Q: The target is [ribosomal protein bS18]-alanine N-acetyltransferase from Bacillota, with this sequence: MRFERLEYKHLSQMAEIEREAFDMPWTENMFIPEVENPSAYYIVGVRGEEVVCYGGFHSVLDEAHVTNIAVKSTDRGKGIGKFLMSELISRAKLKGASVMMLEVRDGNVPAIKLYEGFGFRVVGVRKKYYNNLHDALIMTLDLNEDANGGV

The starting nanobody, numbered sequentially along its chain, is: QVQLQESGGGLVQPGGSLRLSCAASGFWDSIGTVGWFRQAPGKEREFVAASNTQSGSTNYADSVKGRFTISTDNAKNTVYLQMNSLNSGDTAVYYCAAMNNPRLSQLEEALVYYWGQGTQVTVSS

Structure prediction before any mutation:
């Protein structure tokens, strides 16, 4: 599996993954702005021509706001989510971000543990954030290691 | 790709009502969540209301619950904000806003792709 930048050719398989993975899937048309907007940065994990995973963020000032992370259902539980997140963090640093932030459903223990393993910390809660049913934890990661140590 | 144009702002007496409209041109089906922010003079822009275009689910800031109603007309690519029982705290520029993400109940300002130019609402004493 290798990572490449998001292109229009990926969108049909991404929309298929969305429909299998989420109650409220992104459509191909909803992904078009992620291809076209210069503030958006998406990567796609591919195996040959097969889309295995994708994720992205919006750059706002020095902040990287994660918008979507997904792994194809047949490839879950194989560490691909960790690999994808590690790559997104690296790309955000290269683009000059000082902080990365994301929202995660408060009951999604596997995702929360994954993010904590990278050093993400909970900084807030948004009540009924997902479809007026589920709260979200707001988590941030300081991307500036010099600010952490200094000595 | 999507352009948003607000209308319906103006001057209103306390206790009065206004209805804001936001017409979208371009790809309506790329919008997952649409709604309104407002900015009073000297204050940060704040969330007012959102509607999910897929589920029809709505969400409101606490300061406007029970007084404001958001609705959409998907056939006309238009979102509305009905504002009742207006008071001086509602004086602001109101911005139509949209994002592609269909899974959120709220508009997250950092994730908004499309902003209108704003329409002024003034509640005079």
């Amino acid at each position: 599996m290798r990572f490449e930048r998001l292109e229009y050719k990926h969108l049909s398989q991404m929309a298929e993954i969305e429909r299998e993975a989420f109650d409220m899937p992104w459509t191909e048309n909803m992904f078009i702005p992620e291809v076209e907007n210069p503030s958006a940065y998406y990567i796609v994990g591919v195996r040959g021509e097969e889309v295995v995973c994708y994720g992205g963020f919006h750059s706002v000032l020095d902040e990287a706001h994660v918008t979507n992370i997904a792994v194809k259902s047949t490839d879950r539980g194989k560490g691909i989510g960790k690999f994808l997140m590690s790559e997104l963090i690296s790309r955000a640093k290269l683009k000059g971000a000082s902080v990365m932030m994301l929202e995660v459903r408060d009951g999604n223990v596997p995702a929360i543990k994954l993010y904590e393993g990278f050093g993400f910390r909970v900084v807030g809660v948004r009540k009924k954030y997902y479809n007026n049913l589920h709260d979200a934890l707001i988590m941030t990661l300081d991307l500036n290691e010099d600010a952490n140590g200094g000595v | 790709q999507v352009q948003l144009q607000e209308s319906g702002g103006g001057l209103v007496q306390p206790g009065g009502s206004l209805r804001l409209s936001c017409a979208a041109s371009g790809f309506w089906d790329s919008i997952g969540t649409v709604g309104w922010f407002r900015q009073a003079p000297g204050k940060e822009r704040e969330f007012v209301a959102a509607s999910n275009t897929q589920s029809g689910s709505t969400n409101y800031a606490d300061s406007v619950k029970g007084r404001f109603t958001i609705s959409t007309d998907n056939a006309k690519n238009t979102v509305y904000l009905q504002m009742n029982s207006l008071n001086s705290g509602d004086t602001a520029v109101y911005y139509c806003a949209a994002m592609n993400n269909p899974r959120l109940s709220q508009l997250e300002e950092a994730l908004v792709y499309y902003w209108g130019q704003g329409t002024q609402v003034t509640v005079s004493s």

A: Every structure and binding outcome here comes from computation, not measurement.

Q: Say whether Ile31 to Val, in the binder's CDR1, raises predicted binding.

A: It does, and this design becomes the parent. Valine is one carbon smaller, but both side chains only graze the target's Met30, so the contacts don't explain the gain.

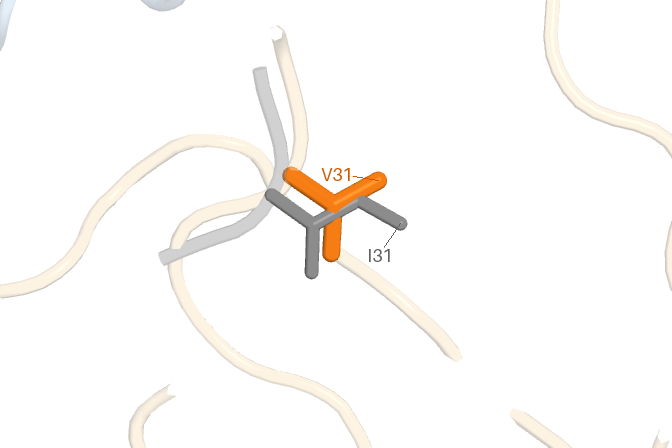
Ile31 to Val, with no target residue near enough to draw; close-ups show old side chains in gray, new ones in orange and target residues in blue. These views use one predicted model apiece and draw its polar contacts as dashes; the discussion ignores those that don't recur across predictions.

Q: Should Val31 to Lys be considered a gain-of-binding variant?

A: No, it loses a great deal of predicted binding, and no reliable complex emerges. Since valine hardly reaches the target, a long, charged lysine may be upsetting the binder's own loop.

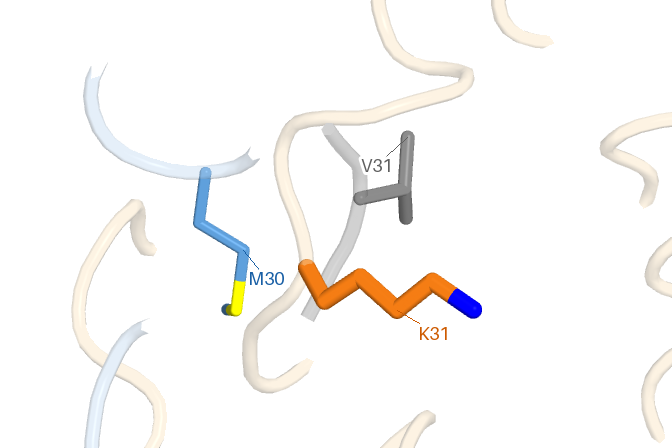
Val31 to Lys, with the target's Met30.

Q: Do Ala110 to Thr and Tyr113 to Trp, in CDR3, undermine what the parent does well?

A: Yes, severely, in the prediction. Thr110 rests on the target's His65, as alanine does. Trp113 keeps tyrosine's hydrogen bond to the target's Glu34 and reaches Ser39 and Ala40, but gives up the bond to His58 and the packing on Pro33 and Glu34. The binder's Glu108 gains packing on the target's Arg126 but loses its bond to Tyr129. The larger ring may fit poorly, though either replacement could be responsible.

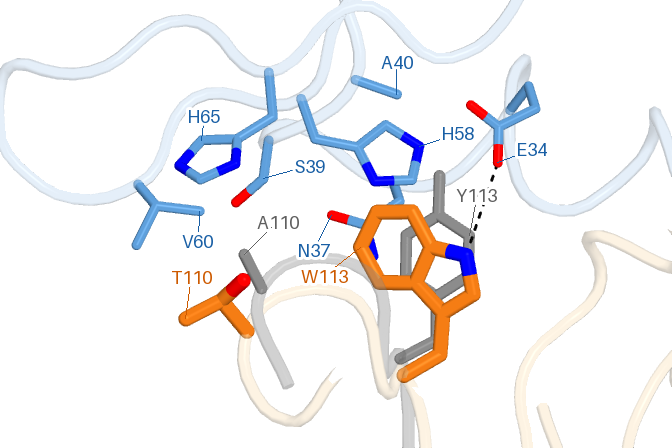
Tyr113 to Trp and Ala110 to Thr, with target residues including Glu34, His58 and His65.

Q: Is Gln54 to Arg, in CDR2, an upgrade over the parent?

A: No, it's a large predicted downgrade. Glutamine lies against the target's Met30. Arginine bonds to that residue's backbone, touches Pro33 and forms a salt bridge with Glu34, but the binder sits in a different pose. The new contacts probably come at the expense of a better overall fit.

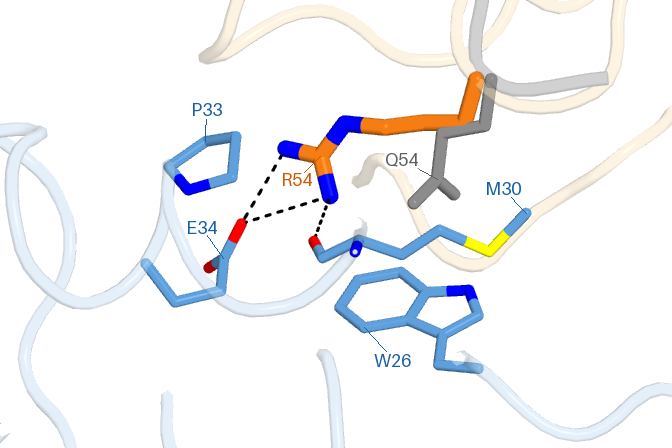
Gln54 to Arg, with the old binder laid onto the new pose, near the target's Trp26, Met30, Pro33 and Glu34.

Q: Say whether Asn100 to Gly with Arg103 to Lys, both in CDR3, raises binding.

A: It doesn't; predicted binding falls sharply, with no dependable pose. In the parent, Asn100 packs on the target's Trp26 and Met30 and hydrogen-bonds to Glu34 and the Met30 backbone. Arg103 pairs with the target's Glu18, bonds to Asn68 and lies against Phe22 and Met24. Glycine has no side chain, and lysine keeps the charge without arginine's broad bonding group, so either could be costly.

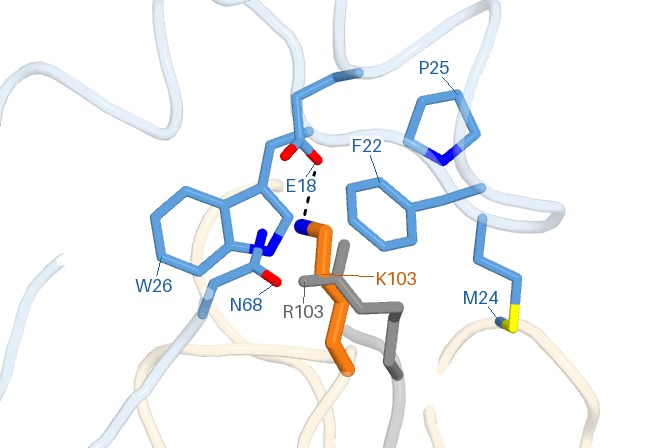
Arg103 to Lys, with target residues including Glu18, Phe22, Met24 and Asn68.

Q: Do Ser55 to Asp in CDR2 and Gln106 to Phe in CDR3 make a gain-of-binding variant?

A: Yes, the design gains predicted binding and becomes the parent. Where serine only brushes the target's Met24, Asp55 packs against it and also makes a backbone hydrogen bond to Asn131. Position 106 moves from the target's Tyr129 to Arg126, a plausible partner because aromatic rings pack well against arginine.

CDR1 shifts too. The binder's Asp29 gains bonds to the target's Thr27 and Asn29, Ser30 trades Pro33 for Asn29, and Phe27 leaves Asn29 and Ile32. Neither replacement can take sole credit.

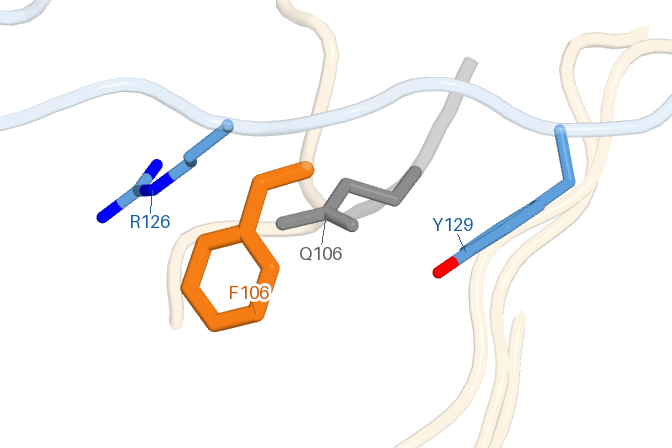
Gln106 to Phe, with the target's Arg126 and Tyr129.

Q: Does Asp29 to Gln, in CDR1, undermine the parent?

A: Yes, predicted binding drops steeply, and the binder cannot be placed with confidence. Aspartate nestles against the target's Asn29, hydrogen-bonding to it and, through the backbone, to Thr27. Glutamine is longer and neutral, which probably spoils that close arrangement.

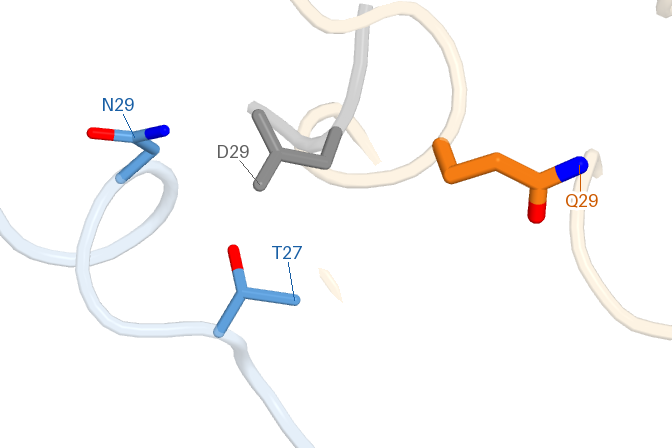
Asp29 to Gln, laid onto the parent's pose, with the target's Thr27 and Asn29.

Q: Is Arg103 to Ala with Ala110 to Asp an upgrade?

A: No, it's a major predicted downgrade, without a trustworthy pose. Alanine cannot supply arginine's salt bridge to the target's Glu18 or its bonds to Asn68 and the Met24 backbone. Aspartate adds a charge where Ala110 now rests on the target's hydrophobic Val60. Both look unfavorable, but their effects can't be separated.

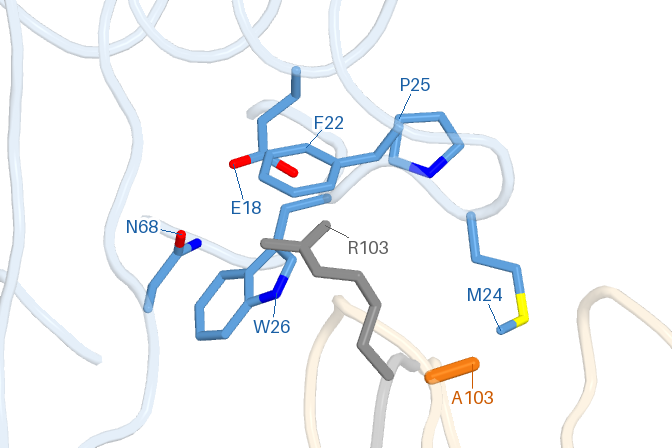
Arg103 to Ala, laid onto the parent's pose, with target residues including Glu18, Met24 and Asn68.

Q: Say whether Asn100 to Glu raises binding.

A: It doesn't; it greatly lowers predicted binding and leaves no credible pose. Asparagine's amide can donate hydrogen bonds to the target's Glu34 and Met30 backbone. Glutamate ordinarily cannot, and its charge would probably repel Glu34. This single replacement shows that position 100 is sensitive in its own right.

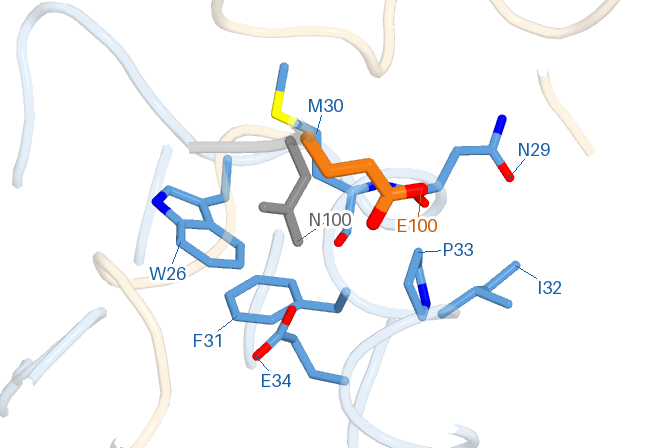
Asn100 to Glu, laid onto the parent's pose, with target residues including Trp26, Met30 and Glu34.

Q: Should Tyr113 to Phe count as a gain-of-binding variant?

A: No, it loses predicted binding. The ring still lies against the target's Pro33, Asn37 and His58, but tyrosine's hydrogen bonds to Glu34, Asn37 and His58 vanish, along with its packing on Glu34. The binder's Leu111 also slips off His58. Only a hydroxyl is removed, which suggests that this group matters at such a polar patch.

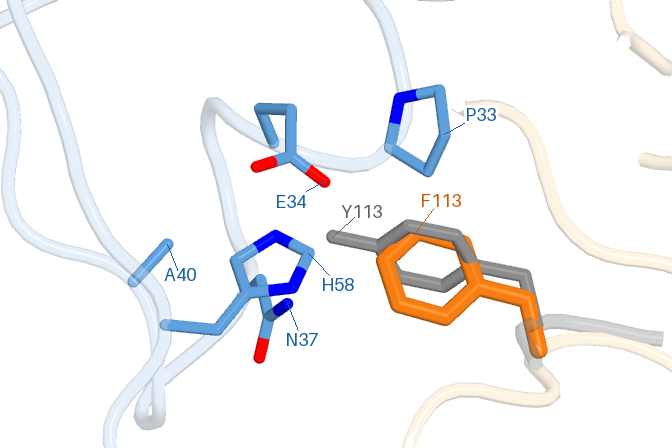
Tyr113 to Phe, with target residues including Pro33, Glu34, Asn37 and His58.

Q: Do Ser57 to Gln, in CDR2, and Ala110 to Ile undermine the parent?

A: Yes, heavily, according to the prediction, which finds no convincing pose. Ser57 only skims the target's loop from Tyr129 to Asn132, while Ala110 sits against Val60. Both replacements add bulk, so crowding at either site is possible.

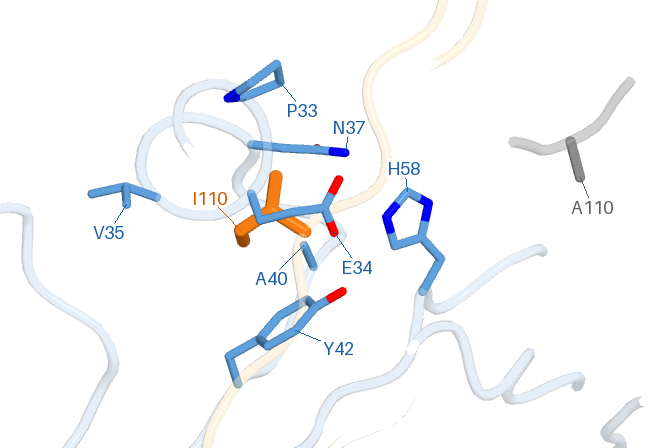
Ala110 to Ile, laid onto the parent's pose, with target residues including Asn37, Ala40 and His58.

Q: Is Gln54 to Ile with Arg103 to Tyr an upgrade?

A: No, it's a steep predicted downgrade, and the pose is uncertain. In this parent, Gln54 packs on the target's Met24 and bonds to the Pro25 backbone, a bond isoleucine's side chain cannot make. Tyrosine might pack near the target's Phe22, but lacks arginine's charge for Glu18. Either loss could account for the drop.

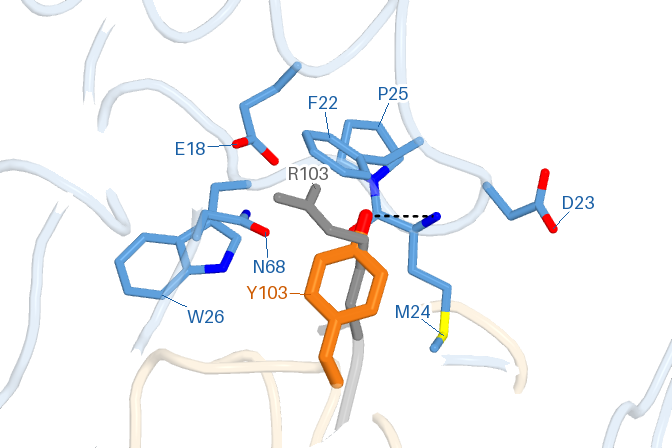
Arg103 to Tyr, with target residues including Glu18, Phe22, Met24 and Asn68.

Q: Say whether Ala110 to Gly with Tyr113 to Lys raises binding.

A: It doesn't; it lowers predicted binding. Glycine nearly loses touch with the target's Val60, which the binder's Leu111 now contacts. Lys113 forms a salt bridge with the target's Glu34 but abandons tyrosine's contacts with Pro33, Asn37 and His58. One charge pair apparently doesn't make up for what the two positions surrender.

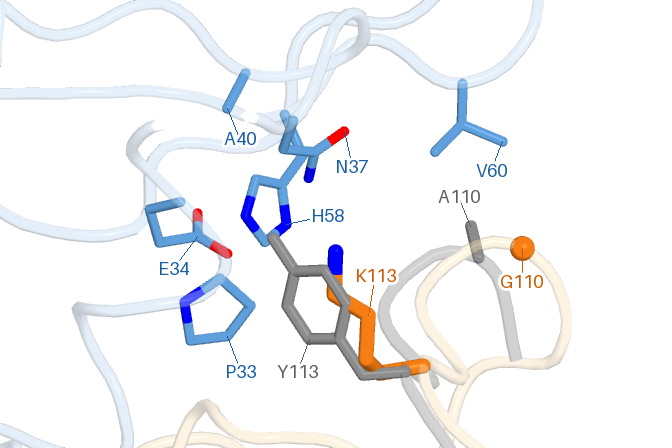
Tyr113 to Lys and Ala110 to Gly, with target residues including Glu34, His58 and Val60.

Q: Do Asn52 to Trp in CDR2 and Glu108 to Arg in CDR3 make a gain-of-binding variant?

A: Yes, this design gains predicted binding and becomes the parent. Asn52 hardly reaches the target's Met24, whereas tryptophan's broad ring packs against Lys128. Glu108 makes only glancing contact with the target's Arg126, whereas arginine bonds to His65 and forms a salt bridge with the target's Glu103. In the starting design Glu108 lies close to that same acid, so reversing the charge makes chemical sense, although the tryptophan may contribute as well.

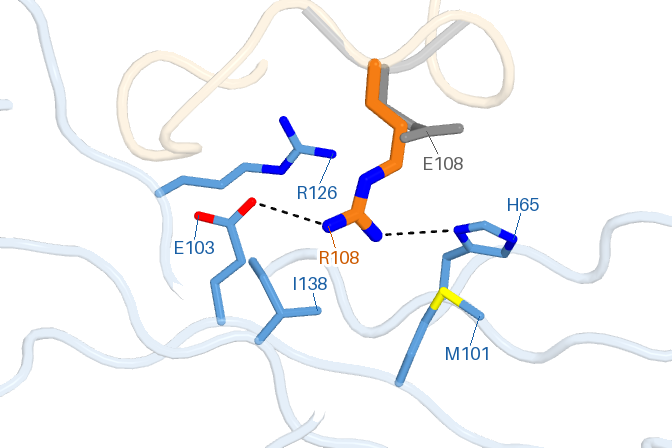
Glu108 to Arg, with target residues including His65, Glu103 and Arg126.

Q: Do Asn100 to Gly and Asn101 to Ser undermine the parent?

A: Yes, predicted binding suffers badly, and no firm pose is found. Both asparagines pack on the target's Trp26; Asn100 also bonds to Met30 and Glu34, and Asn101 to the Thr67 backbone. Shorter residues probably leave these partners out of reach, though the two effects can't be told apart.

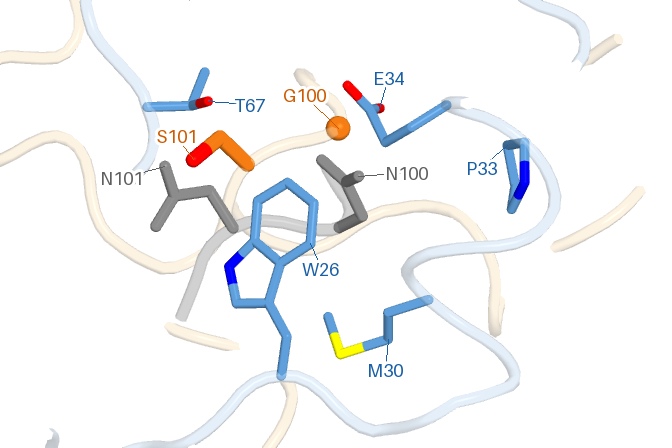
Asn100 to Gly and Asn101 to Ser, with target residues including Trp26, Met30, Glu34 and Thr67.

Q: Is Pro102 to Gly, in CDR3, an upgrade?

A: No, it's a large predicted downgrade, with the binder's placement unresolved. Proline's ring rests on the target's Trp26 and Met30 and restricts the backbone. Glycine removes that surface and probably loosens the loop between the binder's Asn100 and Arg103.

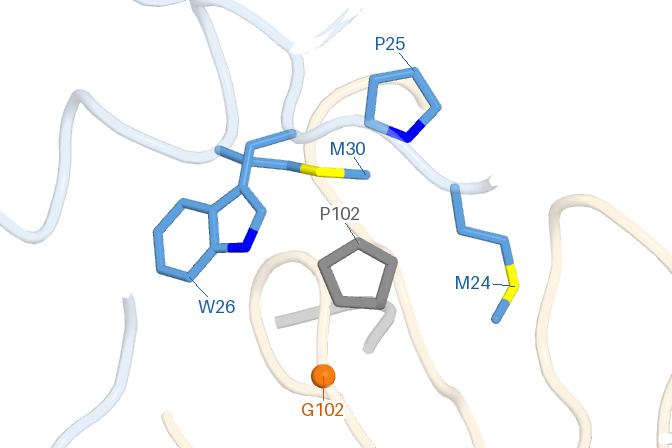
Pro102 to Gly, laid onto the parent's pose, with the target's Met24, Pro25, Trp26 and Met30.

Q: Which design is best overall?

A: The one carrying Ile31 to Val, Asn52 to Trp, Ser55 to Asp, Gln106 to Phe and Glu108 to Arg. It is predicted to bind far better than the starting nanobody, with a confidently modelled interface.

Its sequence is: QVQLQESGGGLVQPGGSLRLSCAASGFWDSVGTVGWFRQAPGKEREFVAASWTQDGSTNYADSVKGRFTISTDNAKNTVYLQMNSLNSGDTAVYYCAAMNNPRLSFLREALVYYWGQGTQVTVSS

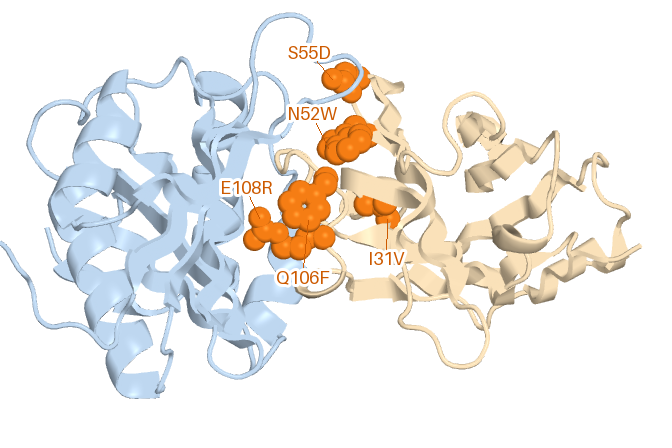
The whole final complex, with the target in pale blue, the binder in pale orange and side chains that differ from the start as orange spheres.

Q: What does this target want from a binder?

A: The predictions favor an interface carried mainly by CDR3. That means a neutral hydrogen-bond donor, Asn100, facing the target's Glu34, with Asn101 and a rigid Pro102 against Trp26. Arg103 supplies charge for the target's Glu18, though it is only ever replaced alongside another residue. Tyr113 offers both ring and hydroxyl to the patch around the target's Glu34, Asn37 and His58, and a small Ala110 fits against Val60.

Around that core, the predictions favor Asp29 beside the target's Asn29, a compact Val31, and Gln54 near Met24. Two pairs also help as pairs: Asp55 with Phe106, and Trp52 with Arg108. They put aromatic rings against the target's Arg126 and Lys128 and a positive charge beside its Glu103.

They disfavor glutamate at binder position 100, glycine at 102, lysine at 31, glutamine at 29 and removing the hydroxyl at 113. A new salt bridge is not enough if, as with Arg54 or Lys113, the design gives up its pose or a broader set of contacts.